The target is the DUF2470 domain-containing protein from Prochlorococcus, possibly one domain of it, and the binder is a designed chain of 90 residues.

Target sequence: MKEEELNSEVCDRICKHMNEDHQDAINQYALHYGKITEFKNVIMKTLNSEYLELETDKELIQINFDHTLKDSEDAHKTLIHMLKTISKQC
Starting binder, the first reference: MEKYKKGLKRLSSKIMNGEKVDKKEIIRFLKRFLKSVTDKSKLAKKIRRMIRILISKLSKKNLDEKKIKDITLYGIDSIIYYINKYLKNQ

The two are predicted to dock like this:
């Protein structure tokens, strides 16, 4: 594919993919956007067209996207862009 | 470190622009980078560990081009995050 519409099934697959394959990225999102950097674990709990949620052992972190996600391709590109932005500010 | 950071950024840009990926060239570049990181600091050790993990993921069988791009894009920016922290501590 190409792109898939962001229904709940697709969003759950993206979260699973991120949790399984990109734990370092998730950790870095939590370090950057979270209020408590002293956590032991983190997962991507939720993703939809407007925001994602990370759950650490200390807090729940909501990160709003800078636009409404159009499809799965846009979601992946946006997640990579967020990581690039974080690394630039580091 | 700066030389290899620039190489990672060029590779990320090529992938984002839709250019063809060569897994063997990516692994060759990463192995050269790994060899160059000899410092004993905690950040250098983290960077080496992340490079090794990225090489390991890319060395798996049955990776299609989409998966190679996914692994490489997230891996690059996850590593650049720690490269930037390392360079700030110099």
């Amino acid at each position: 594919m190409k792109e898939e519409e962001l229904n709940s099934e697709v969003c759950d697959r993206i979260c699973k993919h991120m949790n399984e394959d990109h734990q370092d990225a998730i950790n870095q999102y939590a370090l950057h956007y979270g209020k408590i950097t002293e956590f032991k674990n983190v997962i991507m709990k939720t993703l939809n067209s407007e925001y994602l949620e990370l759950e650490t052992d200390k807090e729940l972190i909501q990160i709003n996207f800078d636009h409404t996600l159009k499809d799965s391709e846009d979601a992946h590109k946006t997640l990579i862009h967020m990581l690039k932005t974080i690394s630039k500010q580091c | 470190m700066e030389k290899y950071k620039k190489g990672l950024k060029r590779l990320s840009s090529k992938i984002m622009n839709g250019e063809k990926v060569d897994k063997k060239e990516i692994i060759r570049f990463l192995k050269r980078f790994l060899k160059s990181v000899t410092d004993k600091s905690k950040l250098a050790k983290k960077i080496r560990r992340m490079i090794r993990i990225l090489i390991s993921k890319l060395s798996k069988k049955n990776l299609d081009e989409k998966k190679i791009k996914d692994i490489t894009l997230y891996g690059i920016d996850s590593i650049i995050y720690y490269i930037n922290k390392y360079l700030k501590n110099q």

All structures and outcomes here are computed, not measured: a structure prediction model supplies them, and real binding may differ.

Trial 1 makes the mutation M16E. Position 16 lies in helix 1 of the binder, where M16 makes only slight contact with the target's K84. Effect on affinity, M16E: predicted beneficial. E16 now forms a salt bridge with K84. Elsewhere, the binder's Y74 loses its contact with the target's A25, evidently without cancelling the gain. The likely reason is charge: an acidic side chain suits a spot beside a lysine better than a neutral methionine does. M16E is carried forward, and the reference now has E16.

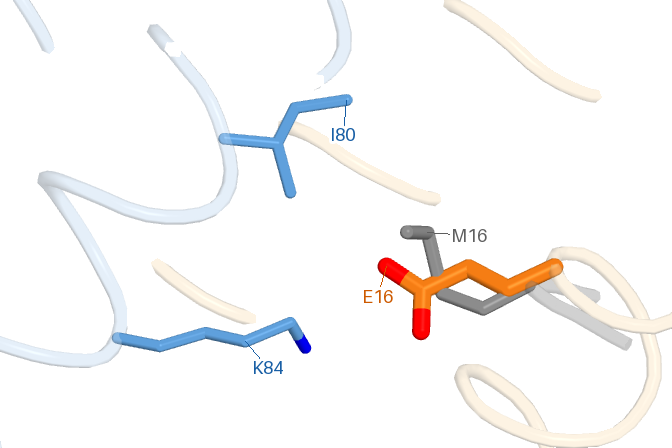
Close-up of M16E with the target's I80 and K84; the old side chain is gray, the new one orange and the target's residues blue. Dashes in these pictures mark polar contacts in a single prediction; the text follows the consensus of the predictions, so the two can differ.

Trial 2 returns to the same position with E16P. In the reference, E16 holds the salt bridge with the target's K84. The E16P variant's predicted affinity probably sinks below that of the reference. P16 has no lasting contact with the target, although Y74 touches the target's A25 again. Proline removes the negative charge and also fits poorly inside a helix; either could explain the loss, and this trial can't separate them. The reference keeps E16.

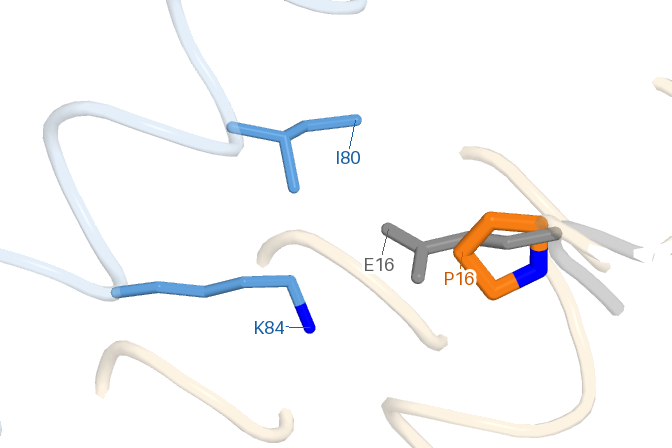
Close-up of E16P, with the target's I80 and K84 drawn.

Trial 3 moves to helix 4 with D77Y. D77 lies against the target's L83 and K84 and forms a salt bridge with K84. Predicted interface score for D77Y against the target: likely better than that of the reference. Y77 gives up the salt bridge but rests on I80, L83 and K84. The binder's K57 now also lies against the target's D21, and the binder's I80 meets the target's S87. Two hydrogen bonds disappear, S12 to K84 and D70 to H17, while D70 no longer sits close to the like-charged D21. A plausible reason is that a large aromatic ring covers the nonpolar I80 and L83 better than a small charged side chain can. D77Y is carried forward, so the reference now has E16 and Y77.

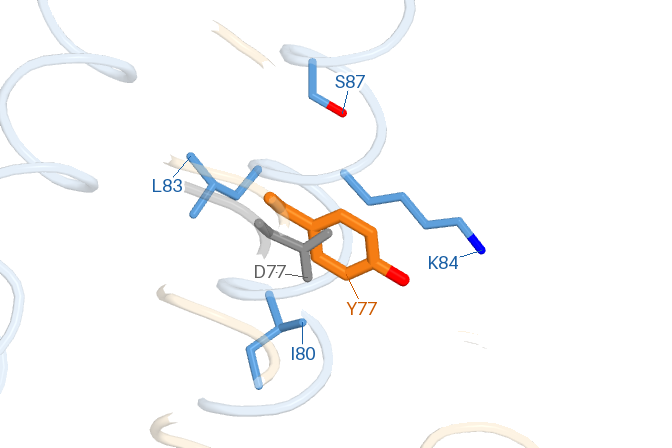
Close-up of D77Y, showing the target's I80, L83, K84 and S87.

Trial 4 tests Y74S, also in helix 4. Y74 touches the target's M18, H22, L79 and I80, and makes a hydrogen bond to H76. Put simply, Y74S is predicted to make this binder stick to the target much less tightly. S74 keeps only a hydrogen bond to H22, and K57 loses its contact with D21. Serine is probably too small to fill the space the tyrosine ring occupies among these target residues. The reference keeps Y74.

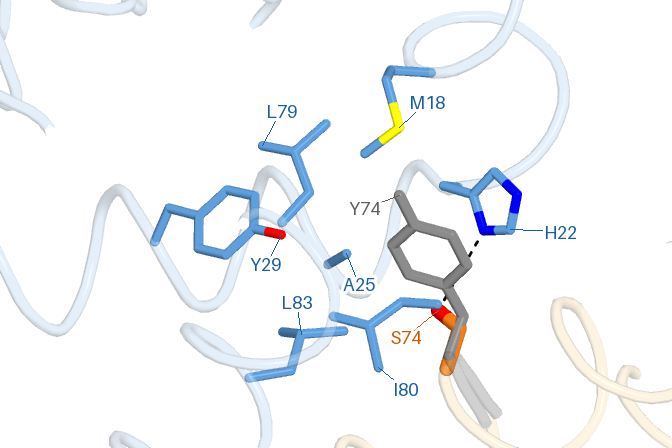
Close-up of Y74S among the target's M18, H22, A25, Y29, L79, I80 and L83.

Trial 5 makes M50L in helix 3. M50 lies against the target's D24. Looking at M50L, the predicted binding verdict is neutral. L50 makes the same contact with D24. Around it, Y74 gains A25 but loses its hydrogen bond to H76, and K57 loses D21. The two side chains are both nonpolar and similar in size, which probably explains why the exchange matters so little. The reference keeps M50.

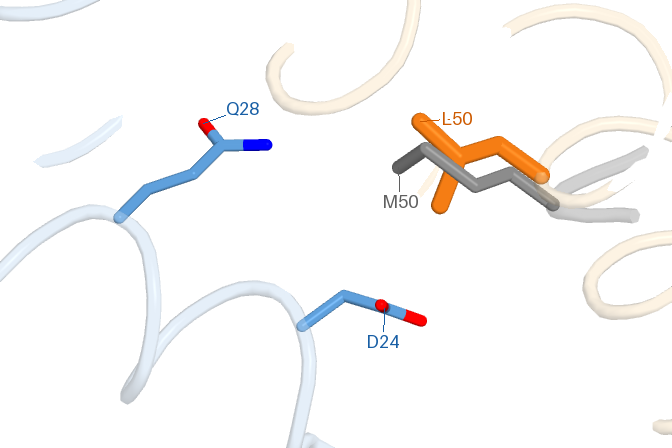
Close-up of M50L, with the target's D24 and Q28 drawn.

Trial 6 makes E16D, shortening the acidic side chain that forms the salt bridge with the target's K84. The complex between the target and the E16D variant is predicted to bind about as tightly as the reference. D16 has only a faint contact with K84, so the salt bridge itself seems not to be essential. What E16 and D16 share is a negative charge near a lysine, and that may be the feature that counts. The reference keeps E16.

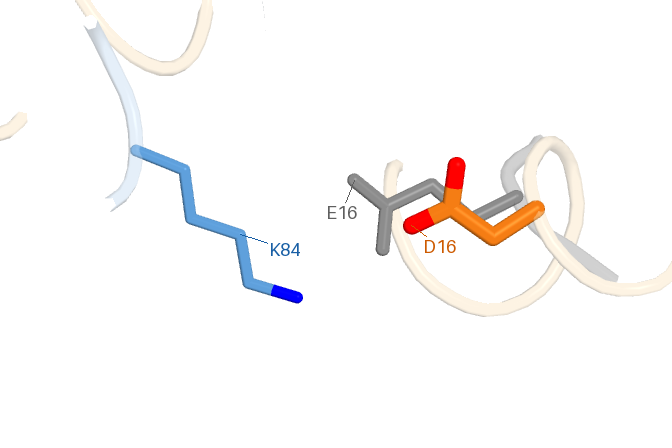
Close-up of E16D beside the target's K84.

Trial 7 makes K57I in helix 3. The side chain of K57 makes a hydrogen bond to the backbone of the target's D21 and also lies against that residue. Effect on affinity, K57I: predicted beneficial. I57 keeps the contact with D21 but not the hydrogen bond, and the binder's K60 now forms a salt bridge with D21. One reading is that removing the lysine at 57 leaves D21 free to pair with K60, a better arrangement overall. K57I is carried forward, and the reference now has E16, I57 and Y77.

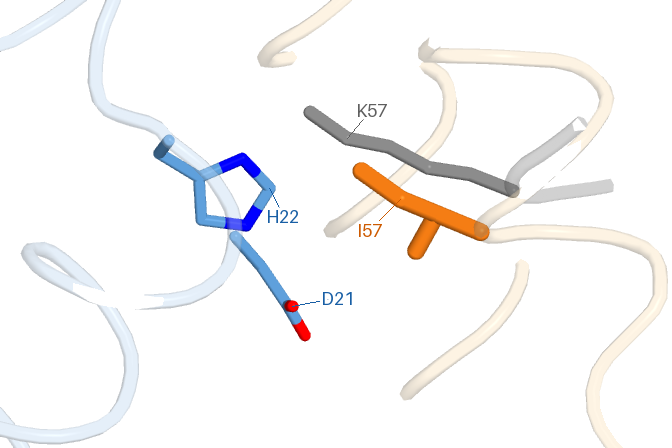
Close-up of K57I, with the target's D21 and H22 drawn.

Trial 8 makes Y74M. In the reference, Y74 touches the target's M18, H22, L79 and I80 and makes a hydrogen bond to H76. The Y74M variant's predicted affinity probably sinks below that of the reference. M74 still reaches M18, H22, L79 and I80, and adds A25 and L83, so the number of neighbors is not what it lacks. It does lack an aromatic ring and the hydrogen bond to H76, and one or both probably account for the loss. The reference keeps Y74.

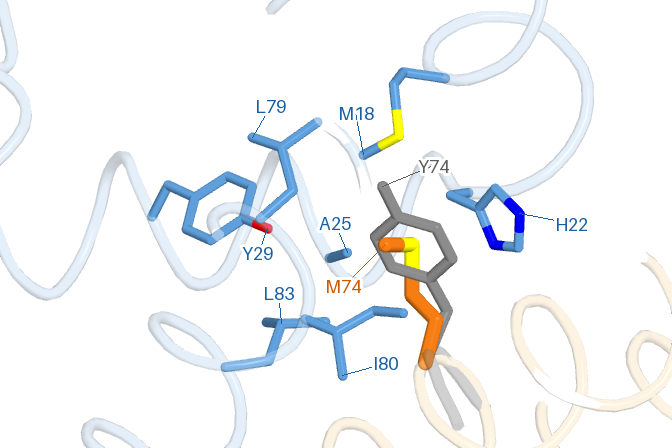
Close-up of Y74M among the target's M18, H22, A25, Y29, L79, I80 and L83.

Trial 9 makes Y81W, near the end of helix 4. Y81 lies against the target's Q28, I86, S87 and C90. Predicted interface score for Y81W against the target: likely equal to that of the reference. W81 touches the same four residues, while the binder's K85 loses its contact with C90. One large aromatic side chain apparently does the work of the other here. The reference keeps Y81.

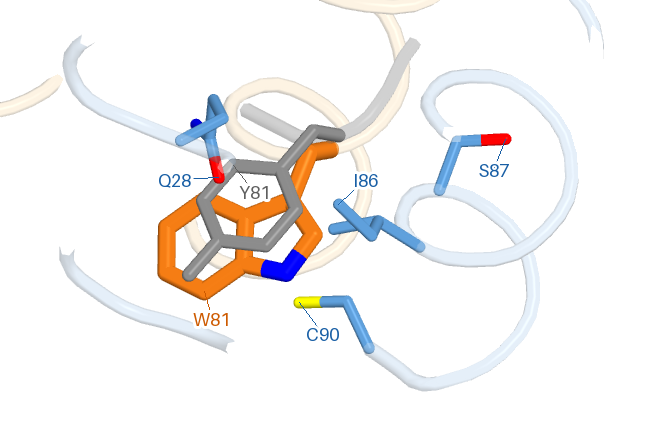
Close-up of Y81W, showing the target's Q28, I86, S87 and C90.

Trial 10 makes Y74E, replacing the tyrosine that touches the target's M18, H22, L79 and I80 and bonds to H76. Put simply, Y74E is predicted to make this binder stick to the target much less tightly. E74 makes a hydrogen bond to H22 and lies against H22 and L83, but it leaves M18, L79 and I80. The disturbance spreads: I57 and K60 both lose D21, and L73 loses the target's I80, while E16 gains a closer contact with K84. A charged side chain is probably a poor match for surroundings this rich in nonpolar residues. The reference keeps Y74.

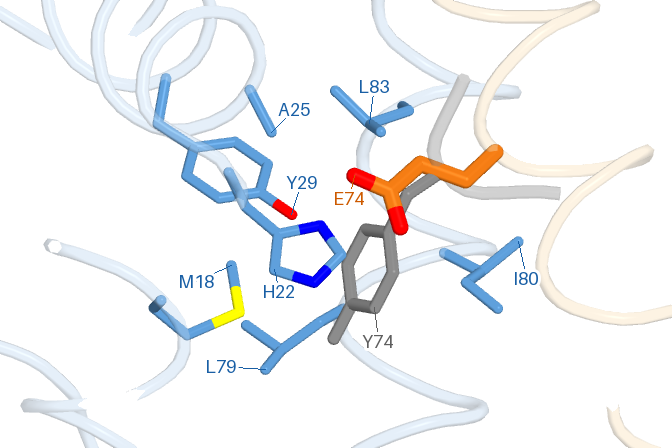
Close-up of Y74E, with the target's M18, H22, A25, Y29, L79, I80 and L83 drawn.

Trial 11 makes Y81R. Y81 rests against the target's Q28, I86, S87 and C90. Looking at Y81R, the predicted binding verdict is unfavorable. R81 keeps Q28 and C90 but loses I86 and S87. The added positive charge may be unwelcome, since the binder's own K85 sits one helical turn away. The reference keeps Y81.

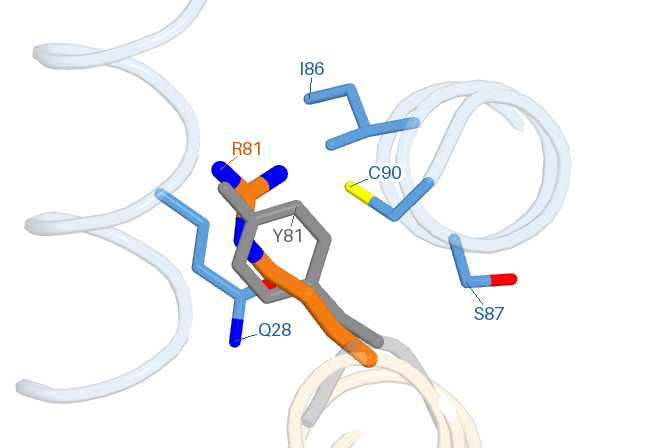
Close-up of Y81R beside the target's Q28, I86, S87 and C90.

Trial 12 makes Y77F, which removes only the hydroxyl group from the tyrosine lying against the target's I80, L83 and K84. The complex between the target and the Y77F variant is predicted to bind about as tightly as the reference. F77 touches the same three residues. The ring probably does the useful work at this position, with the hydroxyl adding little. The reference keeps Y77.

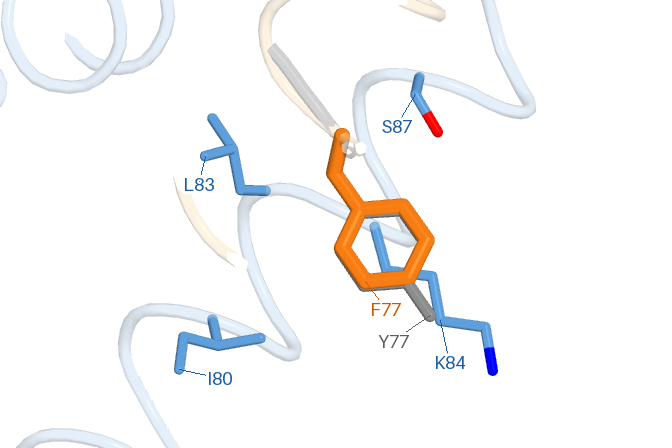
Close-up of Y77F, showing the target's I80, L83, K84 and S87.

Trial 13 makes K85R in helix 4. K85 lies against the target's C90. Effect on affinity, K85R: none expected. R85 keeps the contact with C90, and its side chain adds a hydrogen bond to the backbone of the target's Q89. The charge is unchanged, and the extra bond seems to bring no predicted benefit. The reference keeps K85.

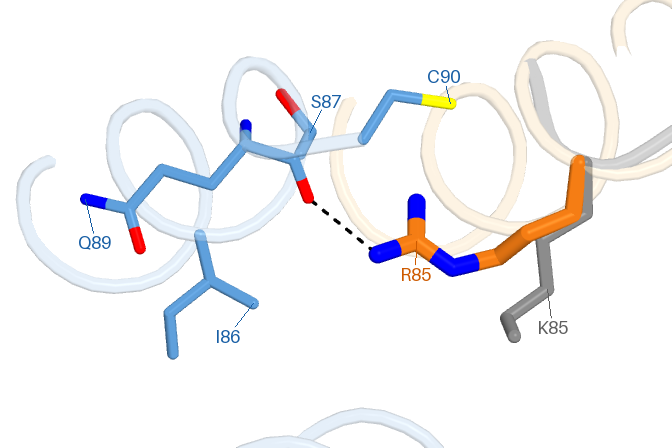
Close-up of K85R, with the target's I86, S87, Q89 and C90 drawn.

Trial 14 makes Y81T, exchanging the ring that touches the target's Q28, I86, S87 and C90 for a much smaller side chain. The Y81T variant's predicted affinity probably stays level with that of the reference. T81 makes a hydrogen bond to Q28 and still touches Q28 and C90, but it loses I86 and S87, and K85 loses C90. Since R81 loses I86 and S87 too and fares worse, those contacts alone don't decide the result; being uncharged may matter more. The reference keeps Y81.

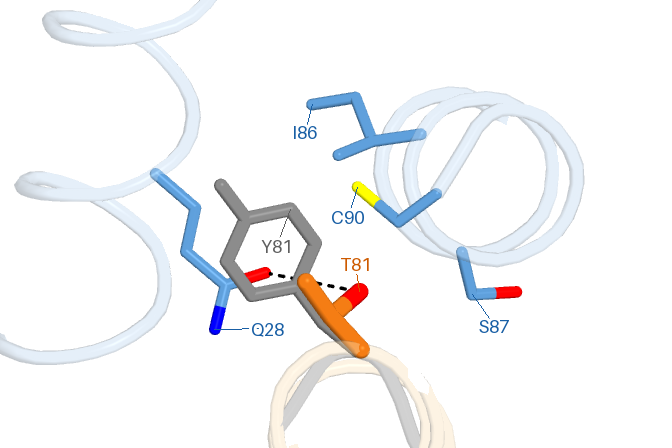
Close-up of Y81T among the target's Q28, I86, S87 and C90.

Trial 15 makes I57F in helix 3. I57 lies against the target's D21. Predicted interface score for I57F against the target: likely worse than that of the reference. F57 still touches D21, but K60 loses its salt bridge with that residue. The bulkier ring may interfere with the pairing of K60 and D21, which is also absent when lysine occupies position 57. The reference keeps I57.

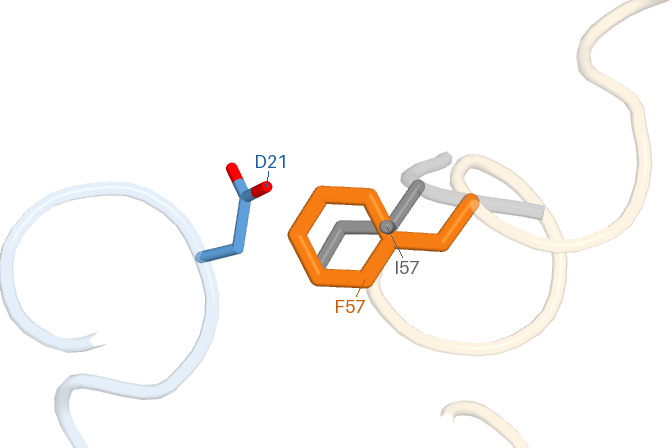
Close-up of I57F beside the target's D21.

Trial 16 makes K67E in helix 4. In the reference, K67 has no lasting contact with the target. Put simply, K67E is predicted to make this binder stick to the target just as before. E67 lies against the target's M1. Even a reversal of charge changes little here, probably because the side chain at 67 contributes little to begin with. The reference keeps K67.

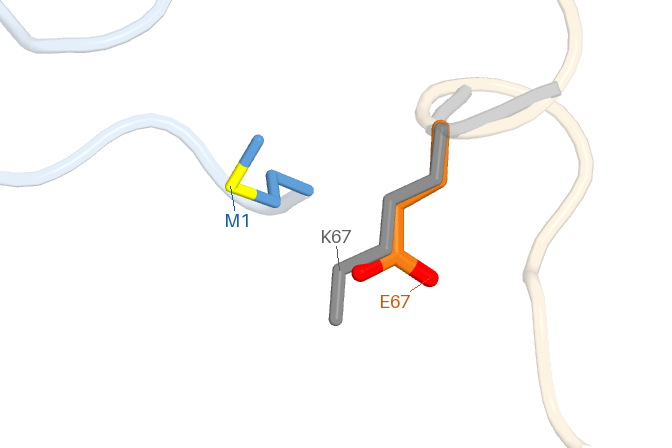
Close-up of K67E, with the target's M1 drawn.

Trial 17 makes S78R in helix 4. S78 makes a hydrogen bond to the target's Q28 through its own backbone. Looking at S78R, the predicted binding verdict is unfavorable. R78 forms hydrogen bonds to Q28 and to the backbone of D24, and also lies against D24. Meanwhile K46 loses its salt bridge with D24, M50 loses D24 and I57 loses D21. K67 gains a salt bridge with D21, and D70 regains its bond to H17 but sits close to the like-charged D21 again. The long arginine probably displaces helix 3 from D24, costing more than its new bonds return. The reference keeps S78.

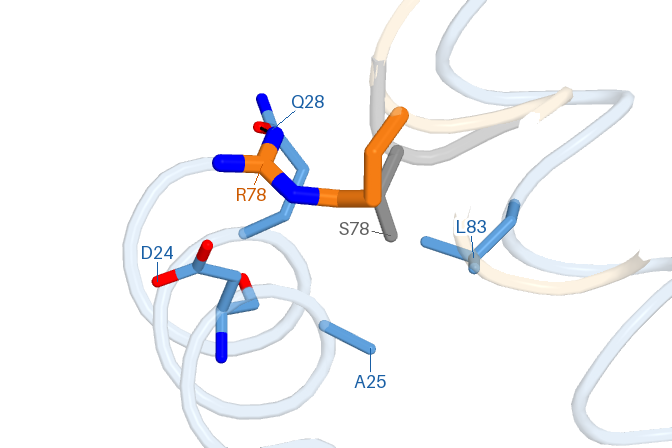
Close-up of S78R, showing the target's D24, A25, Q28 and L83.

Trial 18 makes Y82F in helix 4. Y82 sits at the margin, with only light contact with the target's N27, Q28 and L31. The complex between the target and the Y82F variant is predicted to bind about as tightly as the reference. F82 grazes Q28 alone. A side chain this loosely engaged probably has little to lose with its hydroxyl. The reference keeps Y82.

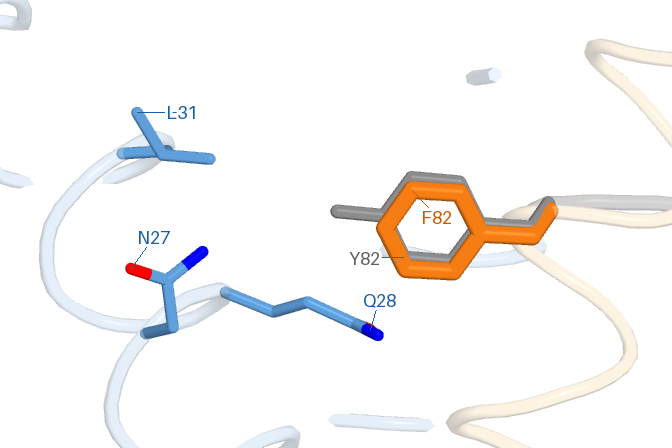
Close-up of Y82F, with the target's N27, Q28 and L31 drawn.

The best design overall is therefore the reference with M16E, D77Y and K57I together, and it is predicted to be far better than the starting binder.

Final binder: MEKYKKGLKRLSSKIENGEKVDKKEIIRFLKRFLKSVTDKSKLAKKIRRMIRILISILSKKNLDEKKIKDITLYGIYSIIYYINKYLKNQ

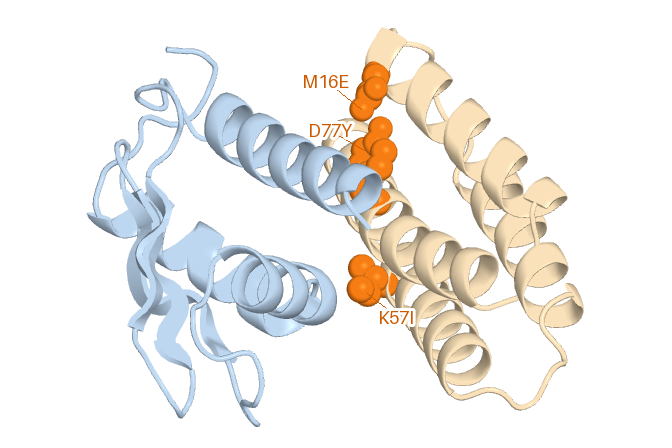
The whole final complex, with the target in pale blue, the binder in pale orange and the side chains that differ from the start as orange spheres.

Taken together, the predictions favor a binder whose helix 4 lies along the target's M18, H22, L79, I80 and L83. Position 74 carries the most weight of those tested: it wants tyrosine, whose ring and hydrogen bond to H76 are not replaced by methionine, and still less by serine or glutamate. Position 77 wants an aromatic ring over I80, L83 and K84, and phenylalanine serves as well as tyrosine.

Near K84, position 16 favors an acidic side chain, with glutamate and aspartate about equal; proline is best avoided. Around D21, position 57 favors isoleucine over lysine or phenylalanine, perhaps because it lets K60 pair with D21. Position 78 favors a small side chain, as the one large replacement tried, arginine, disturbs the contacts of helix 3 with D21 and D24.

Position 81 accepts tyrosine, tryptophan or threonine but not arginine, so a positive charge is the thing to avoid there. Other sites are more forgiving: leucine matches methionine at 50, arginine matches lysine at 85, and the changes tried at 67 and 82 make little predicted difference. For this target, the predictions reward a well-placed ring or a suitable charge more than a longer list of contacts.